# What Makes a Nanobody Better Against HssR?

The target is the heme response regulator HssR from Bacillota, and the binder is a nanobody. Each chain is numbered sequentially from its first residue.

Target sequence: MVKPFKLGELGARVEAHLRRENRGDSGSTAKFFDSLAINYDKRQVSYQDKEIPLTKKEFDIVELLTRNPGQVFDKERIYEVIWGYDGEGNSSIIVEHIRRIRKKFMEYTEKNYIETVWGIGYKWEN

Starting nanobody sequence: QVQLQESGGGLVQAGGSLRLSCAASGSGGIINLMGWYRQAPGKQREFVAISYGSHLNYAGSVKGRFTISRDNAKNTVYLQMNSLEPEDTAVYYCNVDVDGTKYWGQGTQVTVSA

Here is the predicted structure of the unmutated complex.
Amino acid sequence: MVKPFKLGELGARVEAHLRRENRGDSGSTAKFFDSLAINYDKRQVSYQDKEIPLTKKEFDIVELLTRNPGQVFDKERIYEVIWGYDGEGNSSIIVEHIRRIRKKFMEYTEKNYIETVWGIGYKWEN
Amino acid sequence: QVQLQESGGGLVQAGGSLRLSCAASGSGGIINLMGWYRQAPGKQREFVAISYGSHLNYAGSVKGRFTISRDNAKNTVYLQMNSLEPEDTAVYYCNVDVDGTKYWGQGTQVTVSA
């Protein structure tokens, strides 16, 4: 399966998509969810061509979730992937980071992209 | 089902090196999230290192001494362990996430003698 049109916001809406844009390529493309665009190369999220300003850690979480839509990640897993363990924090900070991301998205859209799976974790809503 | 095959554990003296490998099969594609954990007797399992896409993270106690790497073509993750200390003695477990399921290897013993 070839991925949807890449990168509407990277210049023109070119009908010829990236040749390496496909399912499962984790490192080099954008993803689109309705009007939301995730540009992994630029580390930018935009809605209807307007950038949603995310911090480095907020983008890292969005990247993890959007590269694996529908997959539930518990707080410990998100923390390990994004922060690692250097002895300072714990996974409880994930709740606050998700809240901040949701708040920023709500400035642009009413759609909830991040679902809480109660007692388990978070997933990107397909 | 995903199956994990770990190798590379053993006995080594302090200051030595070991390279652990974990090959995953049965996933139907590239596994994006692969990592290493360890458990010493009587202790909780603890995070060692994780690889996700271009992100690599380490526990503070191993940073600078251990290096995680991967071969996507073989769905294999490696842990190069240098400057081993007796405190590194543990069973080391490979872990992967595939389609929302965590899979664990059976573990490989690493023993570091003084």

Every structure and every verdict on binding below comes from computation; none of it has been measured.

## Ile50→Arg and Tyr52→Glu

Do Ile50→Arg and Tyr52→Glu, both in CDR2, make this nanobody a weaker binder of HssR? In the starting design, Ile50 packs against the target's Arg77 and Val81. Tyr52 lies against Leu64, Arg67 and Val81 and hydrogen-bonds to Asn68.

Yes, weaker, by prediction, so the starting design remains the working design. The model finds no placement it trusts for the changed binder, which leaves no new contacts to read. A likely reason is that both changes put a charge where uncharged side chains had packed on Val81.

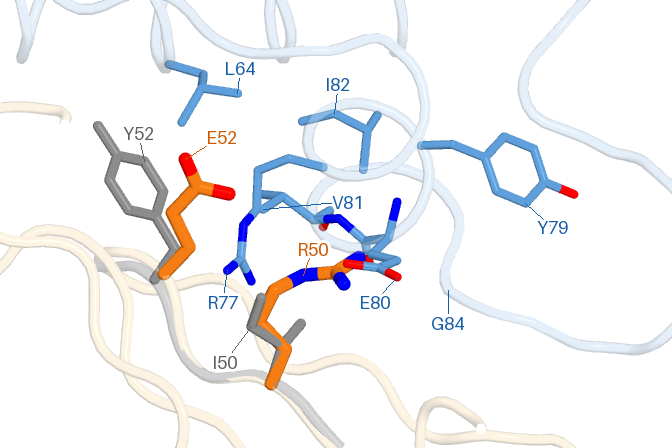
Ile50→Arg and Tyr52→Glu laid onto the earlier design's pose, with old side chains gray, new ones orange and target residues such as Arg77 and Val81 blue. Dashes in these pictures mark polar contacts in a single prediction; the text goes by what most predictions agree on, which may be fewer bonds.

## Tyr52→Phe, Asp97→Pro, Thr101→Gln and Lys102→Glu

Could these four changes, one in CDR2 and three in CDR3, boost binding? Tyr52 has the contacts just described. Asp97 forms a salt bridge with the target's Arg77, and Thr101 has no steady partner. Lys102 pairs with Asp74 but sits close to Arg77, which carries the same charge.

Yes, they likely boost it by a large margin, and all four are carried forward. Phe52 keeps the packing and adds Glu63, while losing the hydrogen bond to Asn68. Pro97 packs on Gln71, and Gln101 reaches Gln71 through its backbone. Glu102 now forms a salt bridge with Arg77 and a hydrogen bond to Gln71. Replacing like charge with opposite charge beside Arg77 probably helps, but the four changes can't be credited separately.

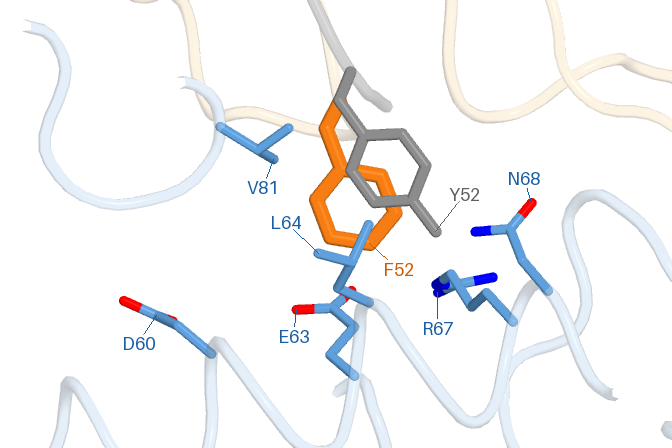
Tyr52→Phe, shown with target residues including Glu63, Leu64, Arg67 and Val81.

## Asn57→Leu

Suppose someone swapped in Asn57→Leu, in CDR2. Would that be an upgrade for binding? The side chain of Asn57 hydrogen-bonds to the target's backbone at Val81, and the residue packs on Gly84.

No, a large downgrade is predicted, and Asn57 stays. The model no longer settles on a believable pose. Leu can't make a side-chain hydrogen bond, so the link to Val81 is probably missed.

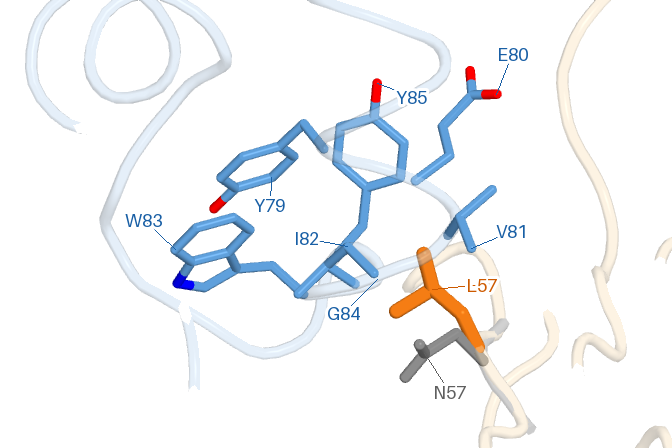
Asn57→Leu laid onto the earlier design's pose, with target residues including Val81 and Gly84.

## Gly29→Ala, Leu33→Pro, Asn57→Asp and Gly100→Arg

Is this set of four an upgrade over the working design? Gly29, in CDR1, has no steady contact. Leu33, also in CDR1, packs on the target's Phe73 and Val81. Asn57 holds the Val81 backbone, and Gly100, in CDR3, only grazes Gly70 and Gln71.

No, it's predicted to be a steep downgrade, and none of the four is kept. Again there is no trustworthy pose to inspect. Asp57 is about the size of Asn but adds a negative charge, which may suit this spot poorly, though any of the four could be responsible.

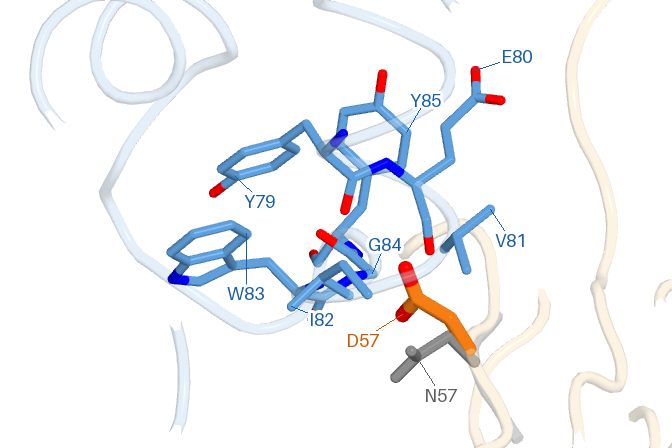
Asn57→Asp laid onto the earlier design's pose, with target residues including Val81 and Gly84.

## Phe52→Trp, His55→Phe, Pro97→Met and Val98→Thr

Do these changes, two in CDR2 and two in CDR3, make the nanobody a weaker binder? Phe52 packs on the target's Glu63, Leu64, Arg67 and Val81. His55 hydrogen-bonds to Asp60, Pro97 packs on Gln71, and Val98 lightly touches Gln71.

Yes, much weaker, the model suggests, so the working design is unchanged. No reliable pose emerges. One plausible contributor is Phe55, whose nonpolar side chain can't hydrogen-bond to Asp60, but the four changes aren't separated.

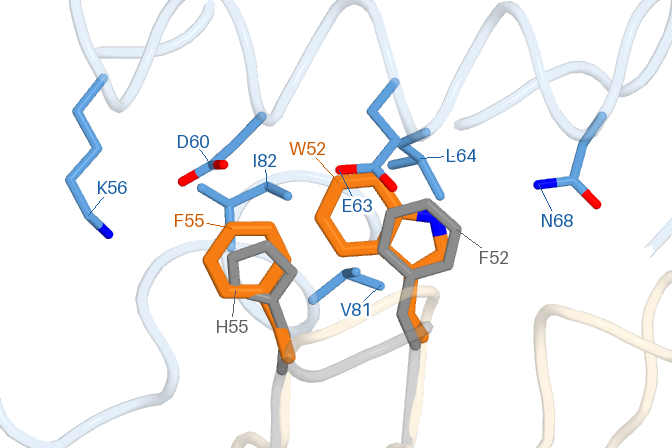
Phe52→Trp and His55→Phe laid onto the earlier design's pose, near target residues including Asp60, Glu63 and Leu64.

## Asn32→Met and Phe52→Arg

Could Asn32→Met in CDR1 and Phe52→Arg in CDR2 boost binding? The side chain of Asn32 hydrogen-bonds to the target's Asn68 and to the backbone of Arg67, and also packs on Arg67. Phe52 keeps its packing around Leu64 and Val81.

No, they likely reduce it greatly, and both are dropped. The prediction offers no dependable interface. Met can't replace the hydrogen bonds of Asn, and Arg puts a charge where a nonpolar ring had packed; either could plausibly do the damage.

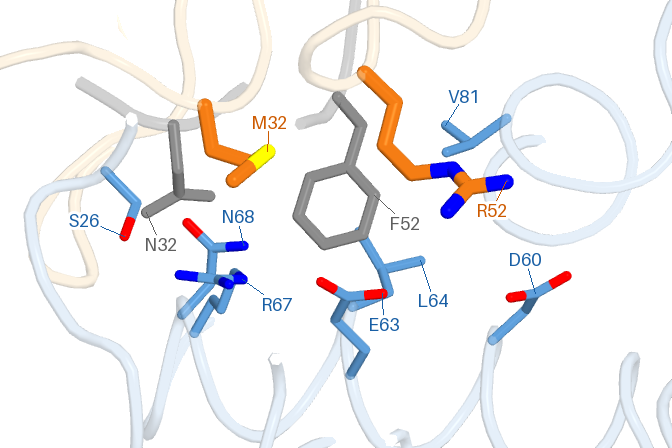
Asn32→Met and Phe52→Arg, with target residues including Leu64, Arg67 and Asn68.

## Gly100→Glu and Glu102→Ala

Suppose someone swapped in Gly100→Glu and Glu102→Ala, both in CDR3. Would binding improve? Gly100 only brushes the target's Gly70 and Gln71, while Glu102 holds Arg77 by a salt bridge and hydrogen-bonds to Gln71.

No, a downgrade is expected, and the working design stands. Neither new residue finds a steady contact, and the binder shifts in its pose. Pro97 moves from Gln71 to Arg77, and Ile30 loses its packing on Ser26. Ala has no charge to pair with Arg77, which probably contributes.

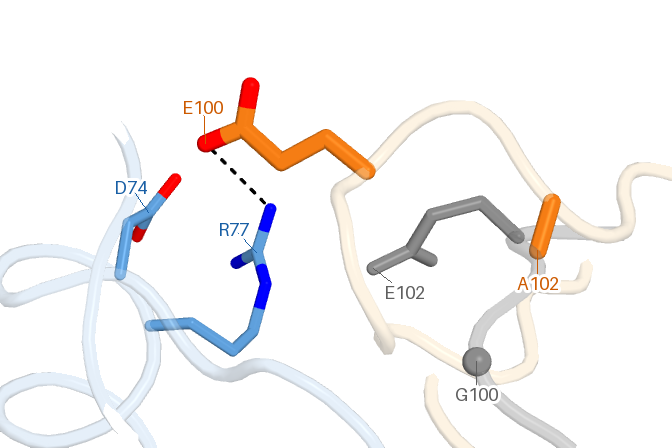
Gly100→Glu and Glu102→Ala, with the old binder laid onto the new pose, near target residues Asp74 and Arg77.

## Leu33→Trp and Val98→Thr

Is the pair Leu33→Trp, in CDR1, and Val98→Thr, in CDR3, an upgrade over the working design? Leu33 packs on the target's Phe73 and Val81, and Val98 barely meets Gln71.

No, it's a large predicted downgrade, and neither change is kept. The model can't place the binder with confidence. Trp is much bulkier than Leu and may not fit the space beside Phe73 and Val81, though the pair doesn't isolate it.

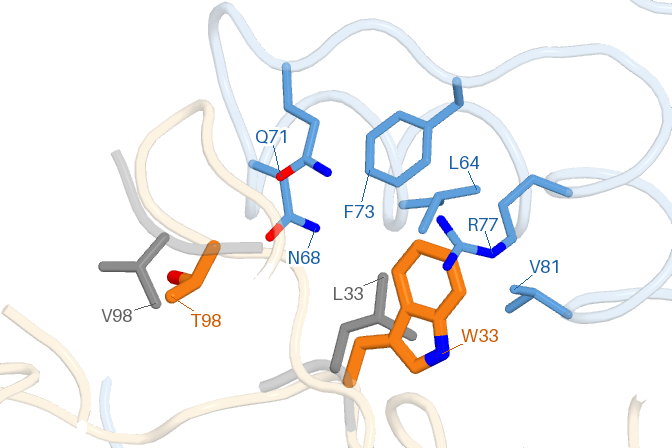
Leu33→Trp and Val98→Thr, with target residues including Gln71, Phe73 and Val81.

## Val98→Trp

Does Val98→Trp alone make the nanobody a weaker binder? Val98 makes only that light touch on the target's Gln71.

No, a stronger one, according to the prediction, and Trp98 joins the working design. Yet Trp98 also touches Gln71 only lightly, and Glu102 loses its hydrogen bond to Gln71 while keeping its salt bridge with Arg77. The contacts don't explain the gain.

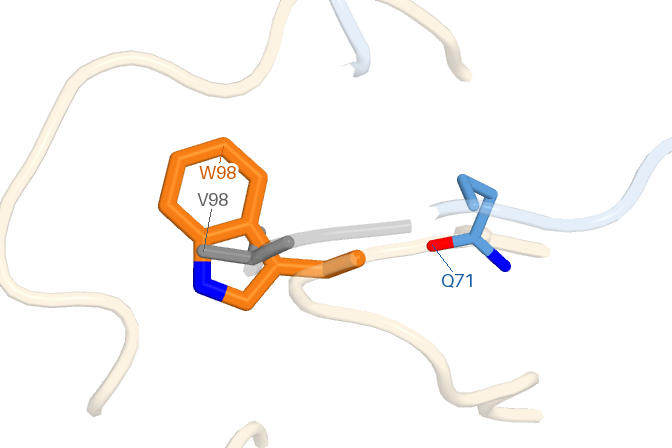
Val98→Trp beside the target's Gln71.

## Gly53→Leu

Could Gly53→Leu, in CDR2, boost binding? Gly53 has no steady contact with the target.

Yes, it likely does, and Leu53 is carried forward. The new side chain packs on the target's Ser26 and Arg67, while His55 gives up its hydrogen bond to Asp60. The added packing, where Gly had no side chain to offer, probably outweighs that loss.

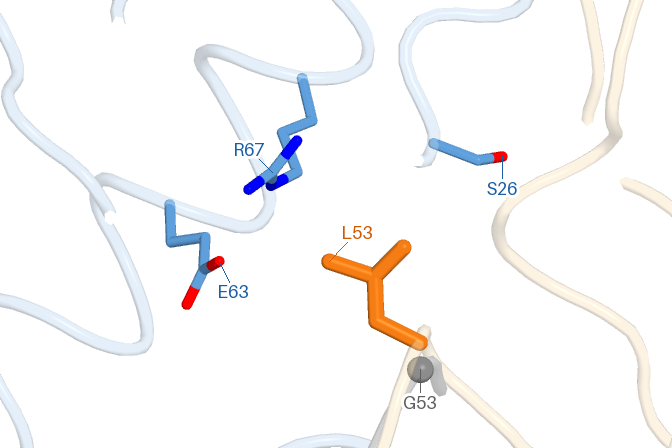
Gly53→Leu with the target's Ser26, Glu63 and Arg67.

## His55→Arg and Gly100→Lys

Suppose someone swapped in His55→Arg, in CDR2, and Gly100→Lys, in CDR3. Would that be an upgrade? His55 now only skims the target's Asp60, Glu63 and Val81. Gly100 forms a hydrogen bond to Gln71 through its backbone.

Yes, a predicted upgrade, and both are carried forward. Arg55 forms a salt bridge with Asp60, despite the like charge of Arg43 nearby. Lys100 keeps the backbone bond to Gln71, packs on Gly70, and extends its side chain to the backbone of Asn22. Elsewhere, Asn32 gains contact with Asp25, and Asn57 gains a hydrogen bond to the backbone of Glu80. Opposite charges at Arg55 and Asp60 likely help, but the two changes share the credit.

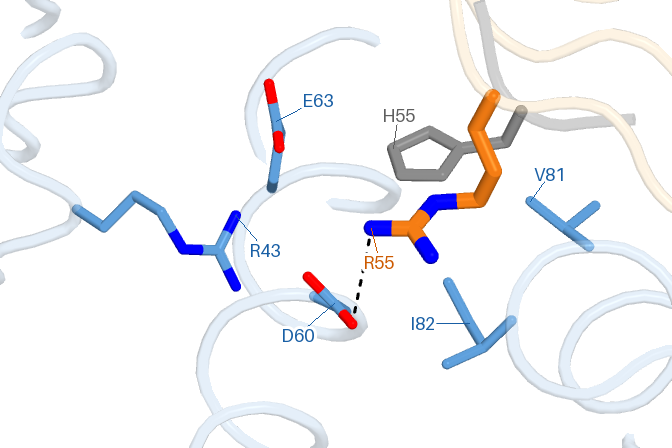
His55→Arg with target residues including Arg43, Asp60 and Glu63.

## Pro97→Asn and Lys100→Gly

Is this CDR3 pair an upgrade over the working design? Pro97 packs on the target's Gln71, and Lys100 has the contacts with Asn22, Gly70 and Gln71 just described.

No, it's a severe downgrade by prediction, so Pro97 and Lys100 stay. Asn97 does hydrogen-bond to Gln71, but Gly100 only grazes Pro69 and Gln71, and Asn32 loses its contacts with Asp25 and Ser26. Gly has no side chain to reach Asn22, a likely part of the loss.

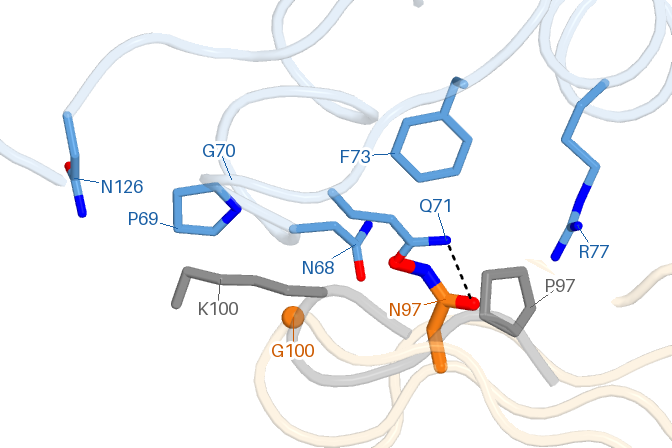
Pro97→Asn and Lys100→Gly, with target residues including Gly70, Gln71 and Arg77.

## Gly28→Asp and Asn57→Val

Do Gly28→Asp, in CDR1, and Asn57→Val, in CDR2, make the nanobody a weaker binder? Gly28 has no steady contact. Asn57 hydrogen-bonds to the target's backbone at Glu80 and Val81 and packs on Gly84.

Yes, weaker, the model predicts, and neither is adopted. Asp28 gains a salt bridge with the target's Arg19. Val57 still packs on Gly84 but loses both hydrogen bonds, as expected of a nonpolar side chain, and Leu33 no longer packs on Val81.

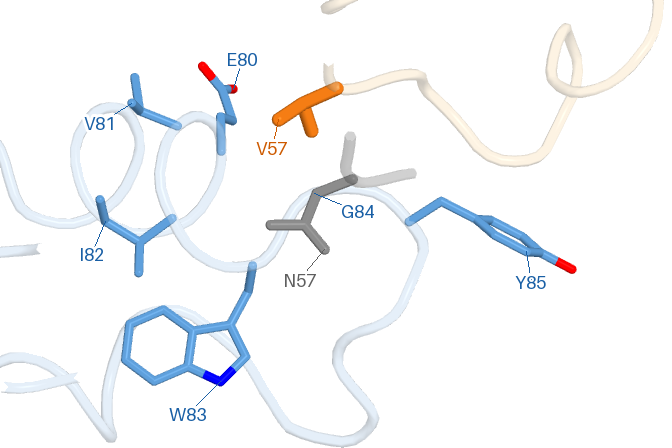
Asn57→Val with target residues including Glu80, Val81 and Gly84.

## Gly28→Asp

Could Gly28→Asp by itself boost binding? The Gly it replaces touches nothing steadily.

No, binding likely stays level, and Gly28 is retained. Asp28 now packs on the target's Arg23, and Pro97 gains packing on Phe73. Against that, Leu33 loses Val81, and Lys63 loses its salt bridge with Asp86. These gains and losses may roughly cancel. With Asp28 close to neutral alone, Asn57→Val looks the likelier problem in the previous design.

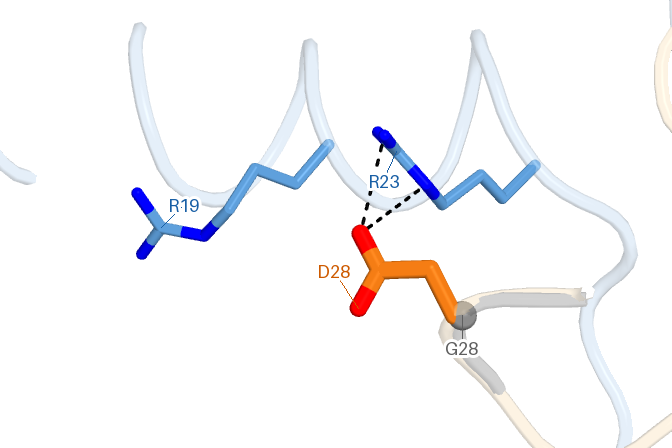
Gly28→Asp near the target's Arg19 and Arg23.

## Gly28→Gln

Suppose someone swapped in Gly28→Gln instead. Would that be an upgrade? The starting point is the same Gly, without a steady partner.

No, more of a wash, by prediction, and the working design keeps Gly28. Gln28 is polar and longer, yet it finds no steady contact either, which fits the level result.

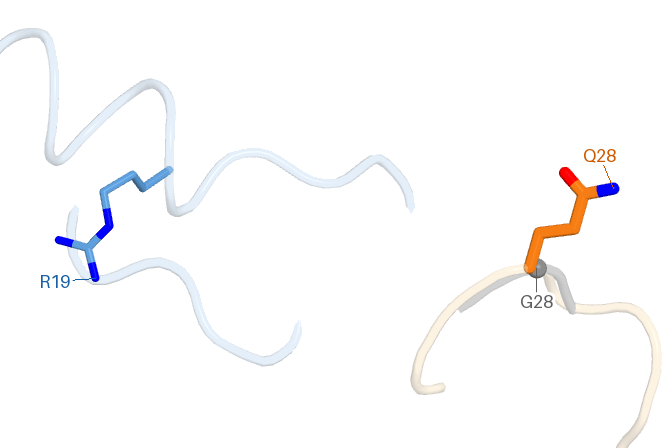
Gly28→Gln near the target's Arg19.

## Ile50→Val and Pro97→Asn

Is the pair Ile50→Val, in CDR2, and Pro97→Asn, in CDR3, an upgrade over the working design? Ile50 packs on the target's Val81, and Pro97 on Gln71.

No, a large downgrade is predicted, and both are left out. Val50 still packs on Val81, and Asn97 hydrogen-bonds to Gln71. However, Asn32 loses its contacts with Asp25, and Asn57 loses its bond to the backbone of Glu80. Val is smaller than Ile and may fill the spot less well, but the contacts don't fully explain so large a drop.

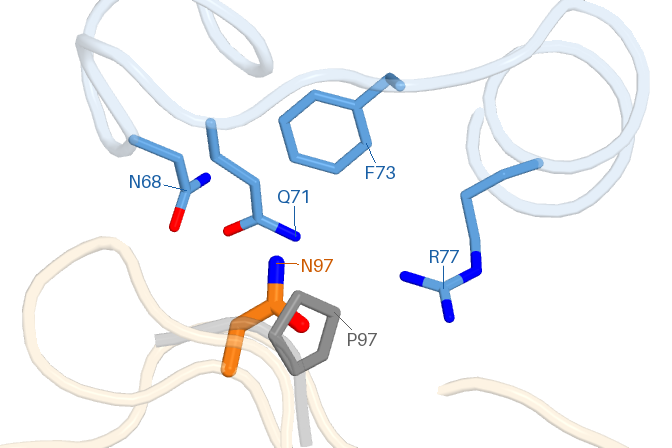
Pro97→Asn, with the old binder laid onto the new pose, near target residues including Gln71 and Arg77.

## Gly28→Asn, Leu33→Ile, Pro97→Asn and Gln101→Ser

Do these four changes, two in CDR1 and two in CDR3, make the nanobody a weaker binder? Gly28 is without steady contact, Leu33 packs on the target's Phe73 and Val81, Pro97 packs on Gln71, and Gln101 hydrogen-bonds to Gln71 through its backbone.

Yes, weaker, by prediction, and the working design stays as it was. Asn28 finds no steady contact, and Ser101 keeps the backbone bond. Ile33 packs on Leu64 and Phe73 but not Val81. Asn97 packs on Gln71 and adds a hydrogen bond to Arg77. Meanwhile Asn32 loses its packing on Asp25 and its bond to the backbone of Arg67, and Trp98 loses a backbone bond to Gln71. These losses may outweigh the gains, with no single change to blame.

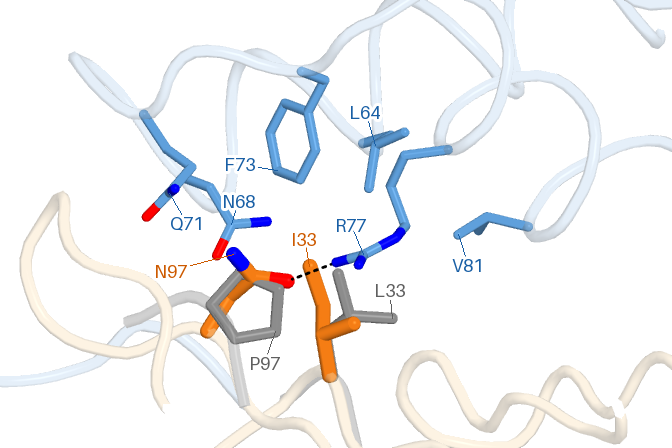
Leu33→Ile and Pro97→Asn, with target residues including Leu64, Gln71, Phe73 and Arg77.

## The Best Design

The best-ranked design is the one completed by His55→Arg and Gly100→Lys. It also carries Tyr52→Phe, Gly53→Leu, Asp97→Pro, Val98→Trp, Thr101→Gln and Lys102→Glu, and is predicted to bind far better than the start.

Best design sequence: QVQLQESGGGLVQAGGSLRLSCAASGSGGIINLMGWYRQAPGKQREFVAISFLSRLNYAGSVKGRFTISRDNAKNTVYLQMNSLEPEDTAVYYCNVPWDKQEYWGQGTQVTVSA

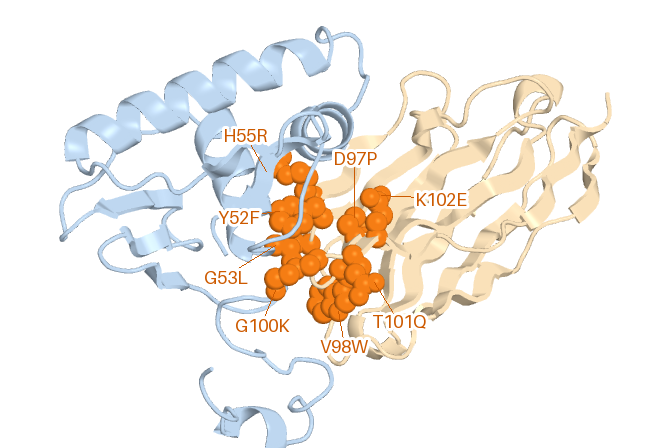
The whole complex, with the target pale blue, the binder pale orange, and side chains that differ from the start as orange spheres.

## What HssR Wants from a Binder

The predictions favor a nonpolar core. Positions 33, 50 and 52 pack around the target's Leu64, Phe73 and Val81, and Leu, Ile and Phe are the best found there. Charge at 50 or 52 is best avoided, as is a change of size or shape at 33, although those changes were always tried in company.

Asn57 has the clearest case: Leu alone is predicted to be far worse, and Val and Asp also appear only in weaker designs. A side chain that can hydrogen-bond to the target's backbone, without a charge, seems to suit it. Asn32 plays a similar part near Arg67 and Asn68, on thinner evidence.

At the rim, charge should match its partner. Glu102 faces Arg77, Arg55 faces Asp60, and Lys100 reaches the backbone of Asn22; each arrived with other changes, so its own share is uncertain. Leu53 and Trp98 are favored on their own, though the benefit of Trp98 lacks a clear contact to explain it.

Pro97 is worth keeping, since Asn there appears only in weaker designs, even when it gains hydrogen bonds. Position 28 matters little: Asp and Gln each leave predicted binding level. A new contact is no guarantee of a better binder if it costs the contacts around it.